A binder for this site has to satisfy two kinds of surface at once: β-strands whose hydrophobic side chains lie among positively charged ones, and a polar loop that offers hydrogen bonds. The site belongs to a Phage-Barnase-EndoU-ColicinE5/D-RelE like nuclease 2 domain-containing protein, and the design is a helical minibinder of 94 residues. All structures and binding effects here are computed, and none is measured in a laboratory.

Target sequence: MELEEPVLKILRKKYQPSSFIETHCNRYDMAFKTDKEGDAIVLVLGRKDDTGHIKGERFTRRLRQMANGRIVKEYWEHKGKAS

Starting binder: NSPDLRLVFNELRKLAKGIDLKSEKDLKKFLHKHHKIETIAILYVDSDPENKKTWKKIAKKMNKARKKMKGKSLKKVEKIFKDMVKSVFEEFEN

Computed backbone of the complex, before any changes:
Amino acid sequence: MELEEPVLKILRKKYQPSSFIETHCNRYDMAFKTDKEGDAIVLVLGRKDDTGHIKGERFTRRLRQMANGRIVKEYWEHKGKAS
Amino acid sequence: NSPDLRLVFNELRKLAKGIDLKSEKDLKKFLHKHHKIETIAILYVDSDPENKKTWKKIAKKMNKARKKMKGKSLKKVEKIFKDMVKSVFEEFEN
């Protein structure tokens, strides 16, 4: 499962550091945690039920060093179901 | 161990000590808090790998309690939650 560009655009924004953020994108509900620099690092993406619990999938932000050794490319790794 | 674990344990303890559901409005507020803490635990599984097993167990216990609460009276919801929190503390504090 790959993240769509509208979701990635939301995740690329800068947020309050070390925070839990809830938002939505089109028909998806999103919950993510930011690091000390305000960058999103972990995500649950899915649909909220009547209690506000997001039934969905987990993703983790990863950094990959490119072959030239200087460029770091980020991607979001699918980690499985949230619950 | 972890400062983040200690914070979540303290939030669970406070919520269990203060839970007093007298209305559907109280229930909705409580369920929102339960969901928030449950989601935080899920996110920590991946963001705090040193404590991955502990976060998984907290998330699982909270998920199980949330499912047991469905359709129950307000007093039974309180008991289910208090029992879940007690279980978390018994497993991870001693």

Helix 2 of the binder makes most of the starting contacts, reaching from target G52 and H53 to the strands around target F20 and V42. Each step swaps one or more residues in the template, meaning the best design so far. Residues belong to the binder unless marked as the target's.

## Step 1: L to F at position 7

L7, in helix 1, has no lasting contact with the target. If phenylalanine is introduced, the predicted verdict for binding is essentially no change. F7 makes no steady contact either, which probably explains the result, although L31 now touches target T51. The template keeps L7.

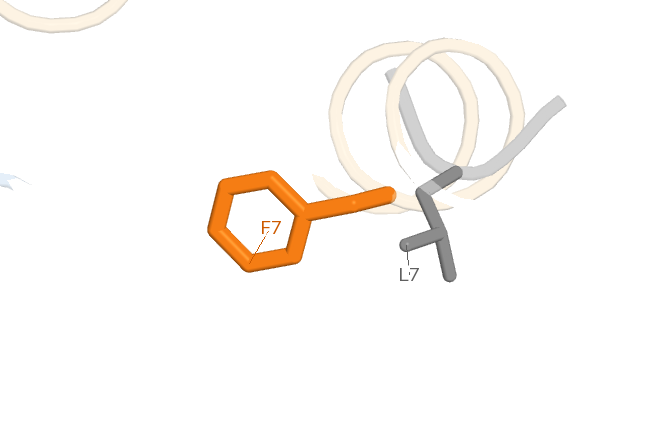
L to F at position 7, with the old side chain gray and the new one orange; target residues, blue in close-ups, are too distant to appear. Throughout, dashed lines are the polar contacts of just the one model drawn; the text follows the consensus of the predictions, so the two can differ.

## Step 2: E to H at position 38

E38, in helix 2, rests against target H53. Relative to the template, histidine is predicted to favor complex formation by a wide margin.

H38 only grazes target H53. The gains appear earlier in the helix, where L31 and H32 meet target T51 and H35 hydrogen-bonds to it. The swap may let this helix settle against the loop, an indirect effect that could depend on the neighboring residues. H38 enters the template.

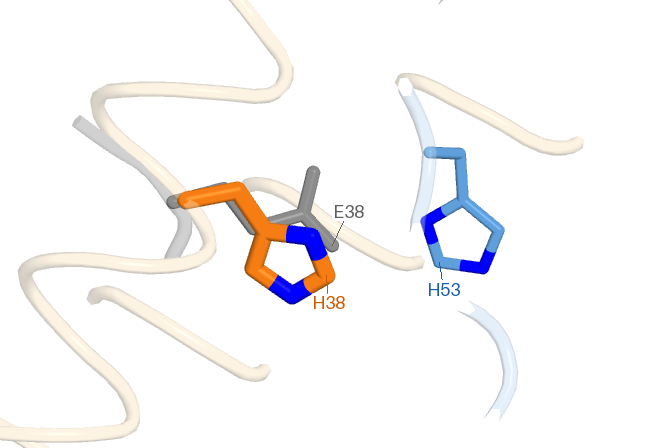
E to H at position 38, beside target H53.

## Step 3: H to D at position 35

H35, in helix 2, lies against target T51, G52 and H53. It hydrogen-bonds to the backbone of target T51 and H53, and to the threonine's side chain. Grafting aspartate onto the template loosens its predicted grip.

D35 touches target G52 and H53 and bonds to the latter, but both backbone bonds vanish, and positions 31, 32 and 35 all lose target T51. A negative charge may be unwelcome beside a loop that carries target D50. The swap is dropped.

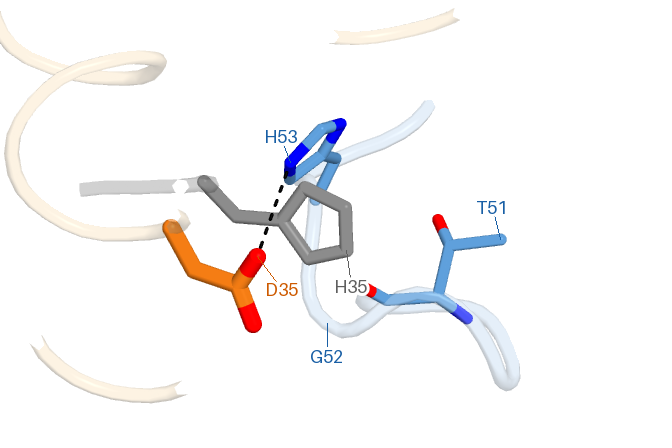
H to D at position 35, with target T51, G52 and H53.

## Step 4: N to Y at position 63

N63, in helix 3, just brushes target H53 and S83. For modelled binding, tyrosine here is very harmful.

Y63 presses on target H53, and H38 gains a hydrogen bond to the same residue. Meanwhile L31 and H32 leave target T51, and H35 trades its bond to that residue's backbone for one to target G52. The bulky ring probably disturbs the fit along the loop, so N63 stays.

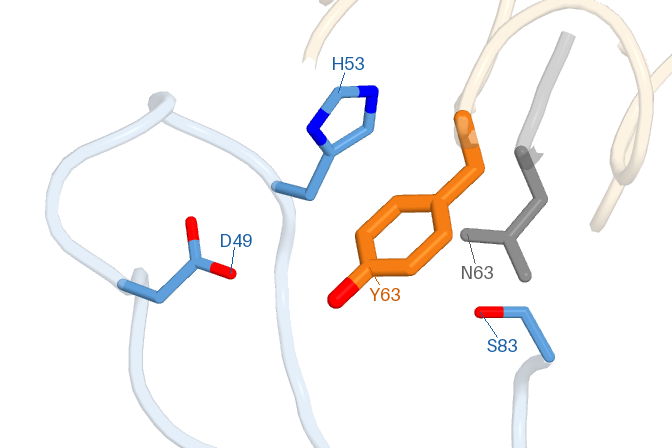
N to Y at position 63, with target D49, H53 and S83.

## Step 5: L to M at position 31

L31, in helix 2, sits against target T51. According to the prediction, the methionine variant binds worse than the template. M31 still reaches target T51, but H32 no longer does. A flexible, unbranched chain may support this edge of the interface less well than leucine, which is retained.

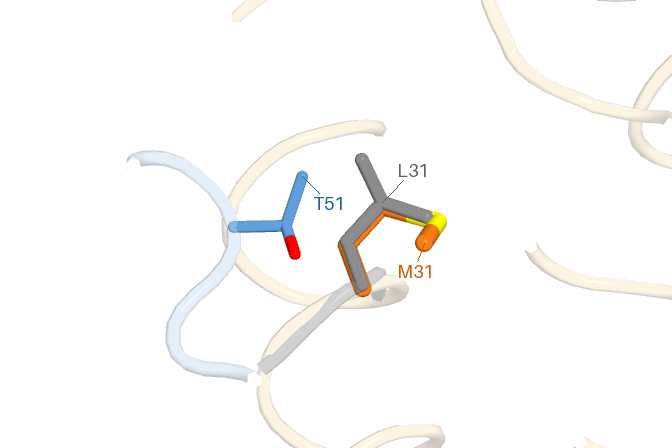
L to M at position 31, beside target T51.

## Step 6: H to N at position 35

The template still has H35, with its hydrogen bonds to target T51 and the backbone of target H53. Our model suggests that asparagine enhances recognition of the target.

N35 keeps the bonds to the backbone and side chain of target T51 and lies against target G52 and H53, though without the latter's backbone bond. K28 also reaches target D50. Compare step 3: asparagine is about the size of aspartate, but it is neutral and can donate hydrogen bonds, which probably suits this loop better. N35 joins H38 in the template.

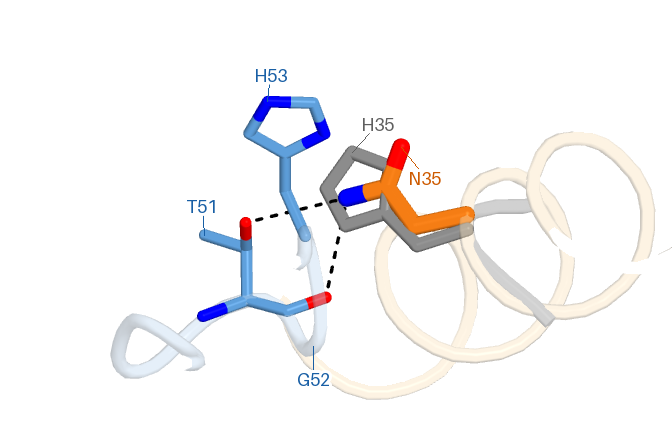
H to N at position 35, with target T51, G52 and H53.

## Step 7: D to Y at position 46

D46, in helix 2, forms a salt bridge with target R58. If tyrosine is introduced, the computed verdict is severe impairment.

Y46 hydrogen-bonds to target R58 and lies against it and target T60 and K79. Touching more residues apparently cannot make up for losing a negative charge in this basic patch. D46 stays.

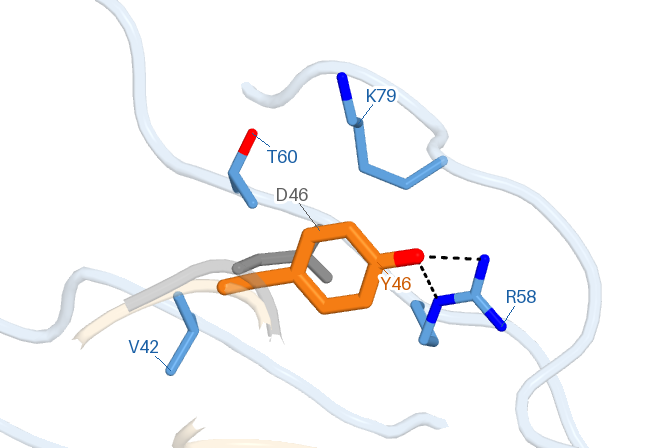
D to Y at position 46, with target V42, R58, T60 and K79.

## Step 8: K to L at position 82

K82, in helix 4, has no steady partner on the target. Relative to the template, leucine seems in the model to leave complex formation unaffected. L82 is also out of contact, and a new touch between D46 and target T60 brings no evident benefit. The swap is not kept.

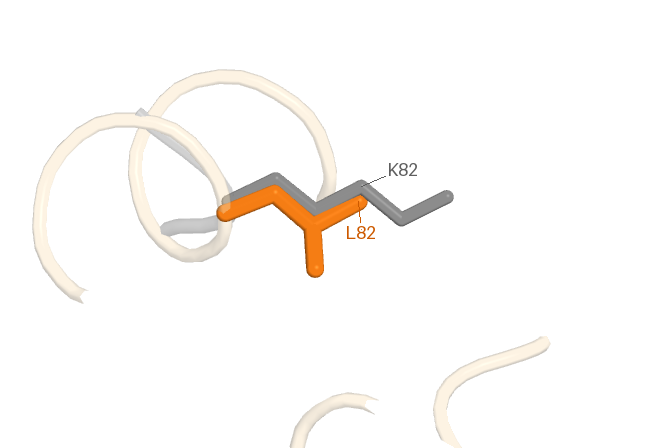
K to L at position 82, with no target residue near enough to draw.

## Step 9: L to F at position 7

L7 remains clear of the target in a template that now carries N35 and H38. Grafting phenylalanine onto it leaves the predicted grip about the same. As in step 1, F7 finds no partner, and the loss of a contact between L43 and target K33 appears to matter little. L7 stays.

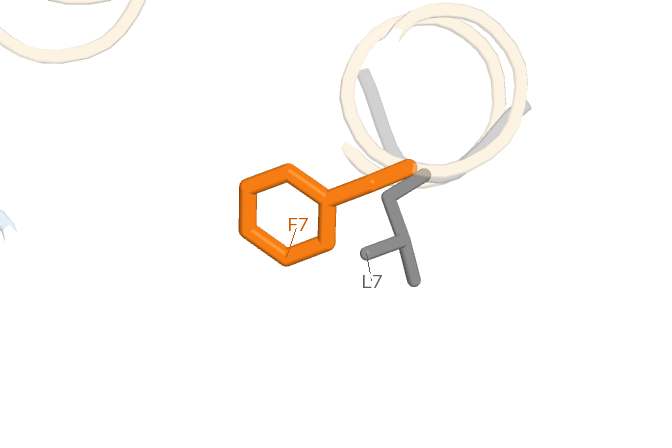
L to F at position 7, with no target residue within drawing range.

## Step 10: Positions 35, 44 and 66

This step combines N to S at position 35, Y to D at position 44 and R to N at position 66. N35 hydrogen-bonds to target T51, Y44 in helix 2 leans on target K33, and R66 in helix 3 bonds to target H53. For predicted binding, the combination is harmful.

D44 and D4 form salt bridges with target K33, and N66 bonds to target T51. However, S35 lacks asparagine's hydrogen bonds, and H32 loses its own to the backbone of target D50 and T51. A weaker hold on the loop is a plausible cause, but no single swap can be blamed. None is kept.

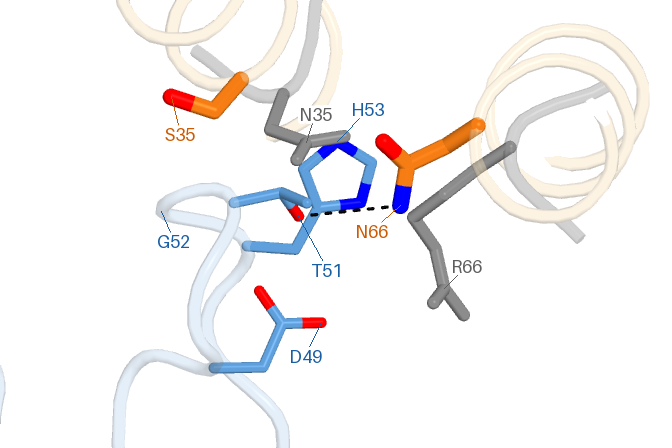
N to S at position 35 and R to N at position 66, with target D49, T51, G52 and H53.

## Step 11: Positions 11, 38 and 63

The swaps are E to L at position 11, H to E at position 38 and N to D at position 63. E11, in helix 1, is off the interface, while H38 and N63 skim target H53 and S83. According to the prediction, this variant binds about as well as the template.

L11 makes no steady contact, E38 grazes target H53, and D63 grazes target S83. K28 loses target D50, and N35 loses target G52. Reversing step 2 at no clear cost is a surprise that the contacts do not explain. Histidine may matter less once N35 is present, or the other swaps may compensate. The template is unchanged.

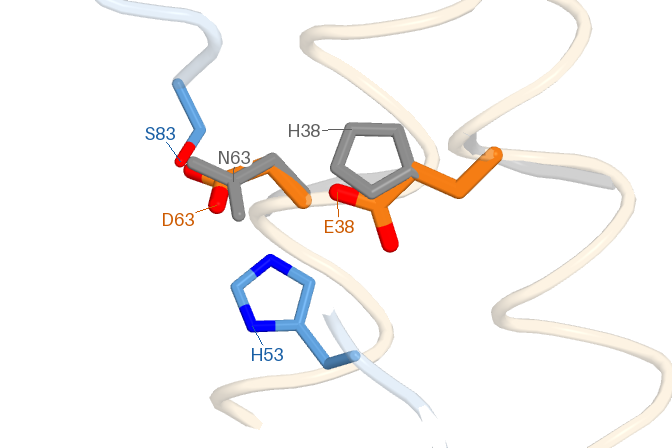
H to E at position 38 and N to D at position 63, with target H53 and S83.

## Step 12: Positions 32, 42 and 44

Helix 2 receives H to K at position 32, I to V at position 42 and Y to F at position 44. H32 bonds to the backbone of target D50 and T51, I42 touches target R58 and A82, and Y44 meets target K33. Our model suggests that the set has little effect on recognition.

V42 and F44 keep their predecessors' partners, as conservative swaps often do. K32 touches target T51 without the hydrogen bonds. Each swap may be tolerated, or their effects may cancel, and none is carried forward.

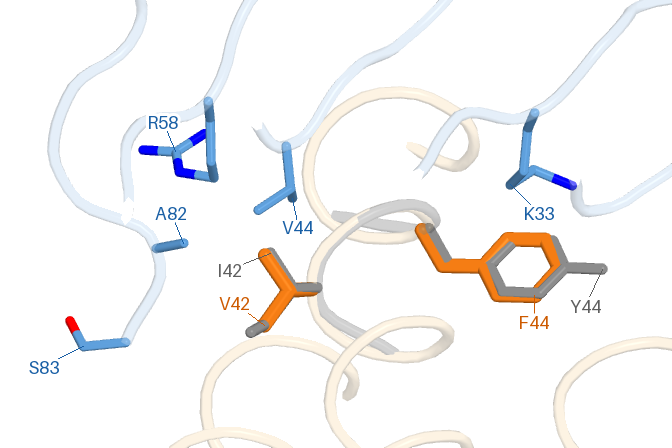
I to V at position 42 and Y to F at position 44, with target K33, V44, R58, A82 and S83.

## Step 13: N to D at position 63

N63 lies at the fringe of target H53 and S83. If aspartate is introduced alone, the expected verdict for binding is no real change. D63 keeps the same faint contacts, and D46 picks up target T60. Set beside step 4, this suggests that size matters more than charge here. N63 stays.

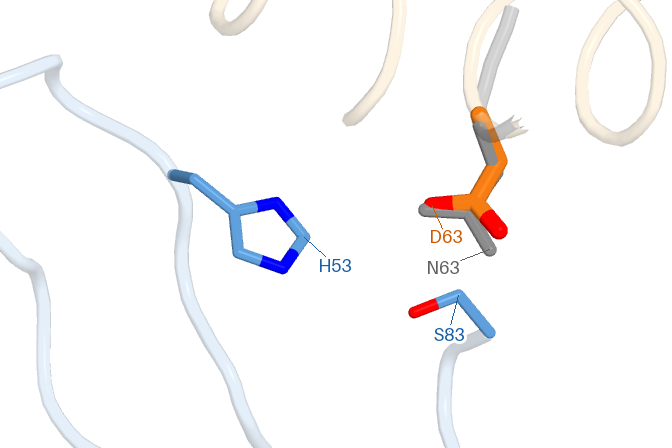
N to D at position 63, with target H53 and S83.

## Step 14: E to L at position 11

E11 has no stable contact with the target. Relative to the template, leucine alone is predicted to leave complex formation much as it is. L11 also stays off the interface, and no contacts shift elsewhere, which fits the result. The swap is not adopted.

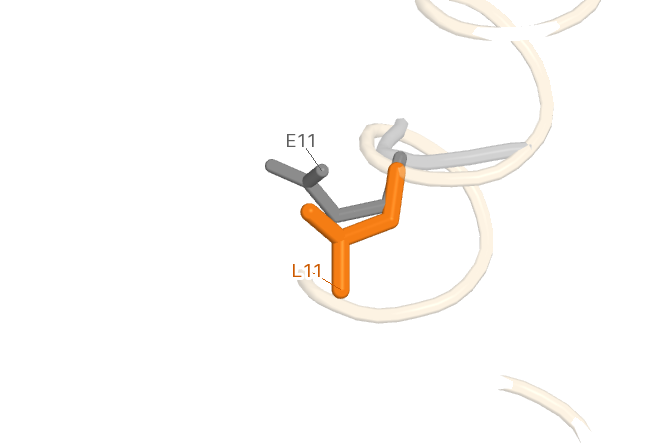
E to L at position 11, with no target residue close enough to show.

## Step 15: H to Y at position 32

H32 rests on target T51 and G52 and hydrogen-bonds to the loop's backbone. Grafting tyrosine onto the template leaves its modelled grip about the same. Y32 spreads across target D50, T51 and G52 without those bonds, and K28 loses target D50. Broader packing may offset the losses. H32 stays.

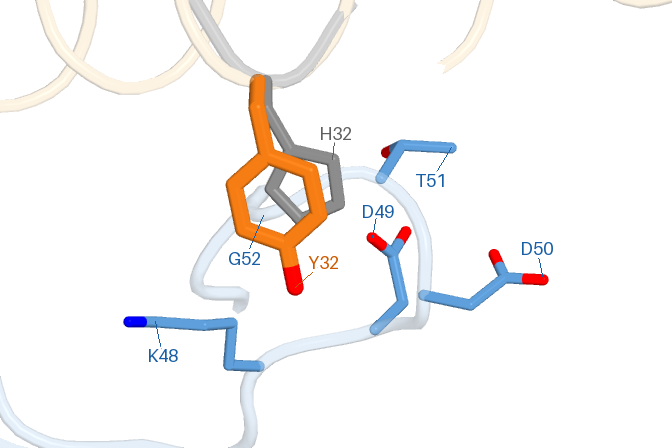
H to Y at position 32, with target K48, D49, D50, T51 and G52.

## Step 16: Positions 11, 52 and 82

This step combines E to L at position 11, K to S at position 52 and K to L at position 82. The old residues, in helices 1, 3 and 4 respectively, make no steady target contact. For predicted binding, the combination is beneficial.

The new residues make none either. Elsewhere, Y44 gains target F20 as K36 and T39 lose it, and L43 loses target K33. These shifts do not clearly explain the gain, which might arise from the binder's own packing or charge. Each leucine is neutral alone, but S52 is never tried alone, so the credit goes to the set. All three enter the template.

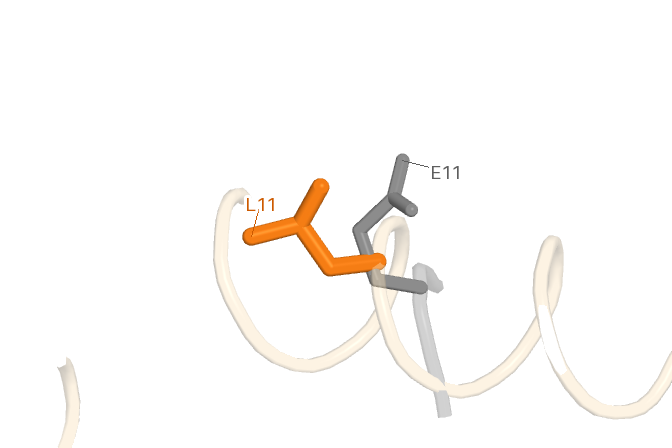
E to L at position 11, with the target too distant to draw.

## Step 17: H to K at position 32

In the new template, H32 still bonds to the backbone of target D50 and T51. According to the prediction, the lysine variant binds much like the template. K32 loses target D50 and G52 but keeps its contact and its backbone-to-backbone bond with target T51. Together with steps 12 and 15, this suggests that the histidine ring is dispensable. The template keeps H32.

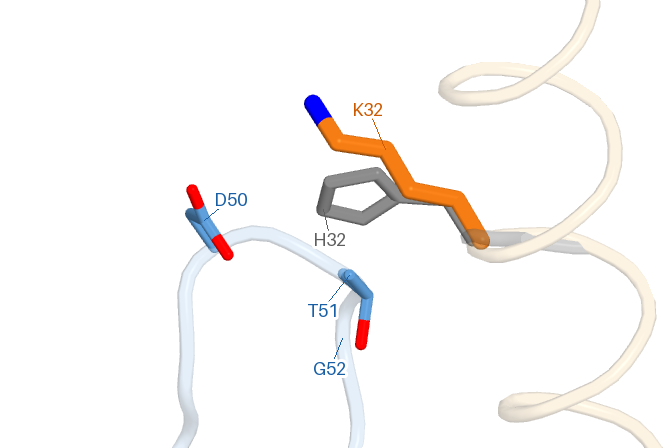
H to K at position 32, with target D50, T51 and G52.

## Step 18: L to V at position 43

L43, in helix 2, nestles among target F20, A31, F32, V42, L43 and V44. Our model suggests that valine hinders recognition of the target.

V43 touches target F20, K33, V42 and V44 but no longer reaches target A31, F32 or L43. Being one carbon shorter, it probably underfills this hydrophobic patch. New contacts elsewhere, including a salt bridge from D4 to target K33, do not make up the difference. The binder keeps L43.

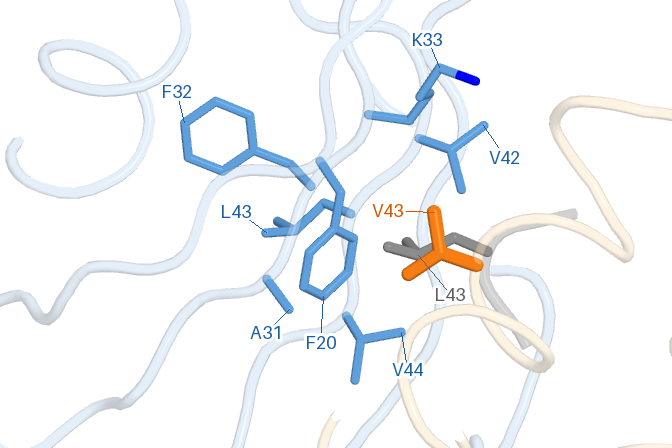
L to V at position 43, with target F20, A31, F32, K33, V42, L43 and V44.

## What the predictions favor

The best design is the template from step 16, which is predicted to bind far better than the start. It carries L11, N35, H38, S52 and L82, and its interface is modelled with confidence.

Final binder: NSPDLRLVFNLLRKLAKGIDLKSEKDLKKFLHKHNKIHTIAILYVDSDPENSKTWKKIAKKMNKARKKMKGKSLKKVEKIFLDMVKSVFEEFEN

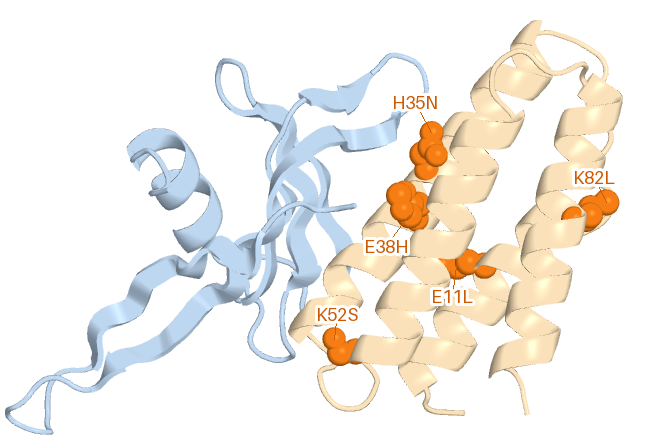
The final complex, with the target pale blue, the binder pale orange and the side chains that differ from the start as orange spheres.

The predictions favor a helix that matches each region of the site. Position 43 needs a hydrophobic side chain with leucine's reach into the target's strands, flanked by I40 and Y44 on target F20. Position 46 needs a negative charge to pair with target R58. At the loop, the favored arrangement is a compact, neutral hydrogen-bond donor, asparagine, at position 35, with leucine at position 31, both engaging target T51.

Position 32 is more permissive, accepting lysine or tyrosine. Histidine at position 38 brings a large predicted gain in the starting design but may not be essential later, and L11, S52 and L82 help as a group from outside the interface. The predictions argue against aspartate at position 35, methionine at 31, a shorter side chain at 43, and a bulky ring at 46 or 63, even where that ring adds contacts.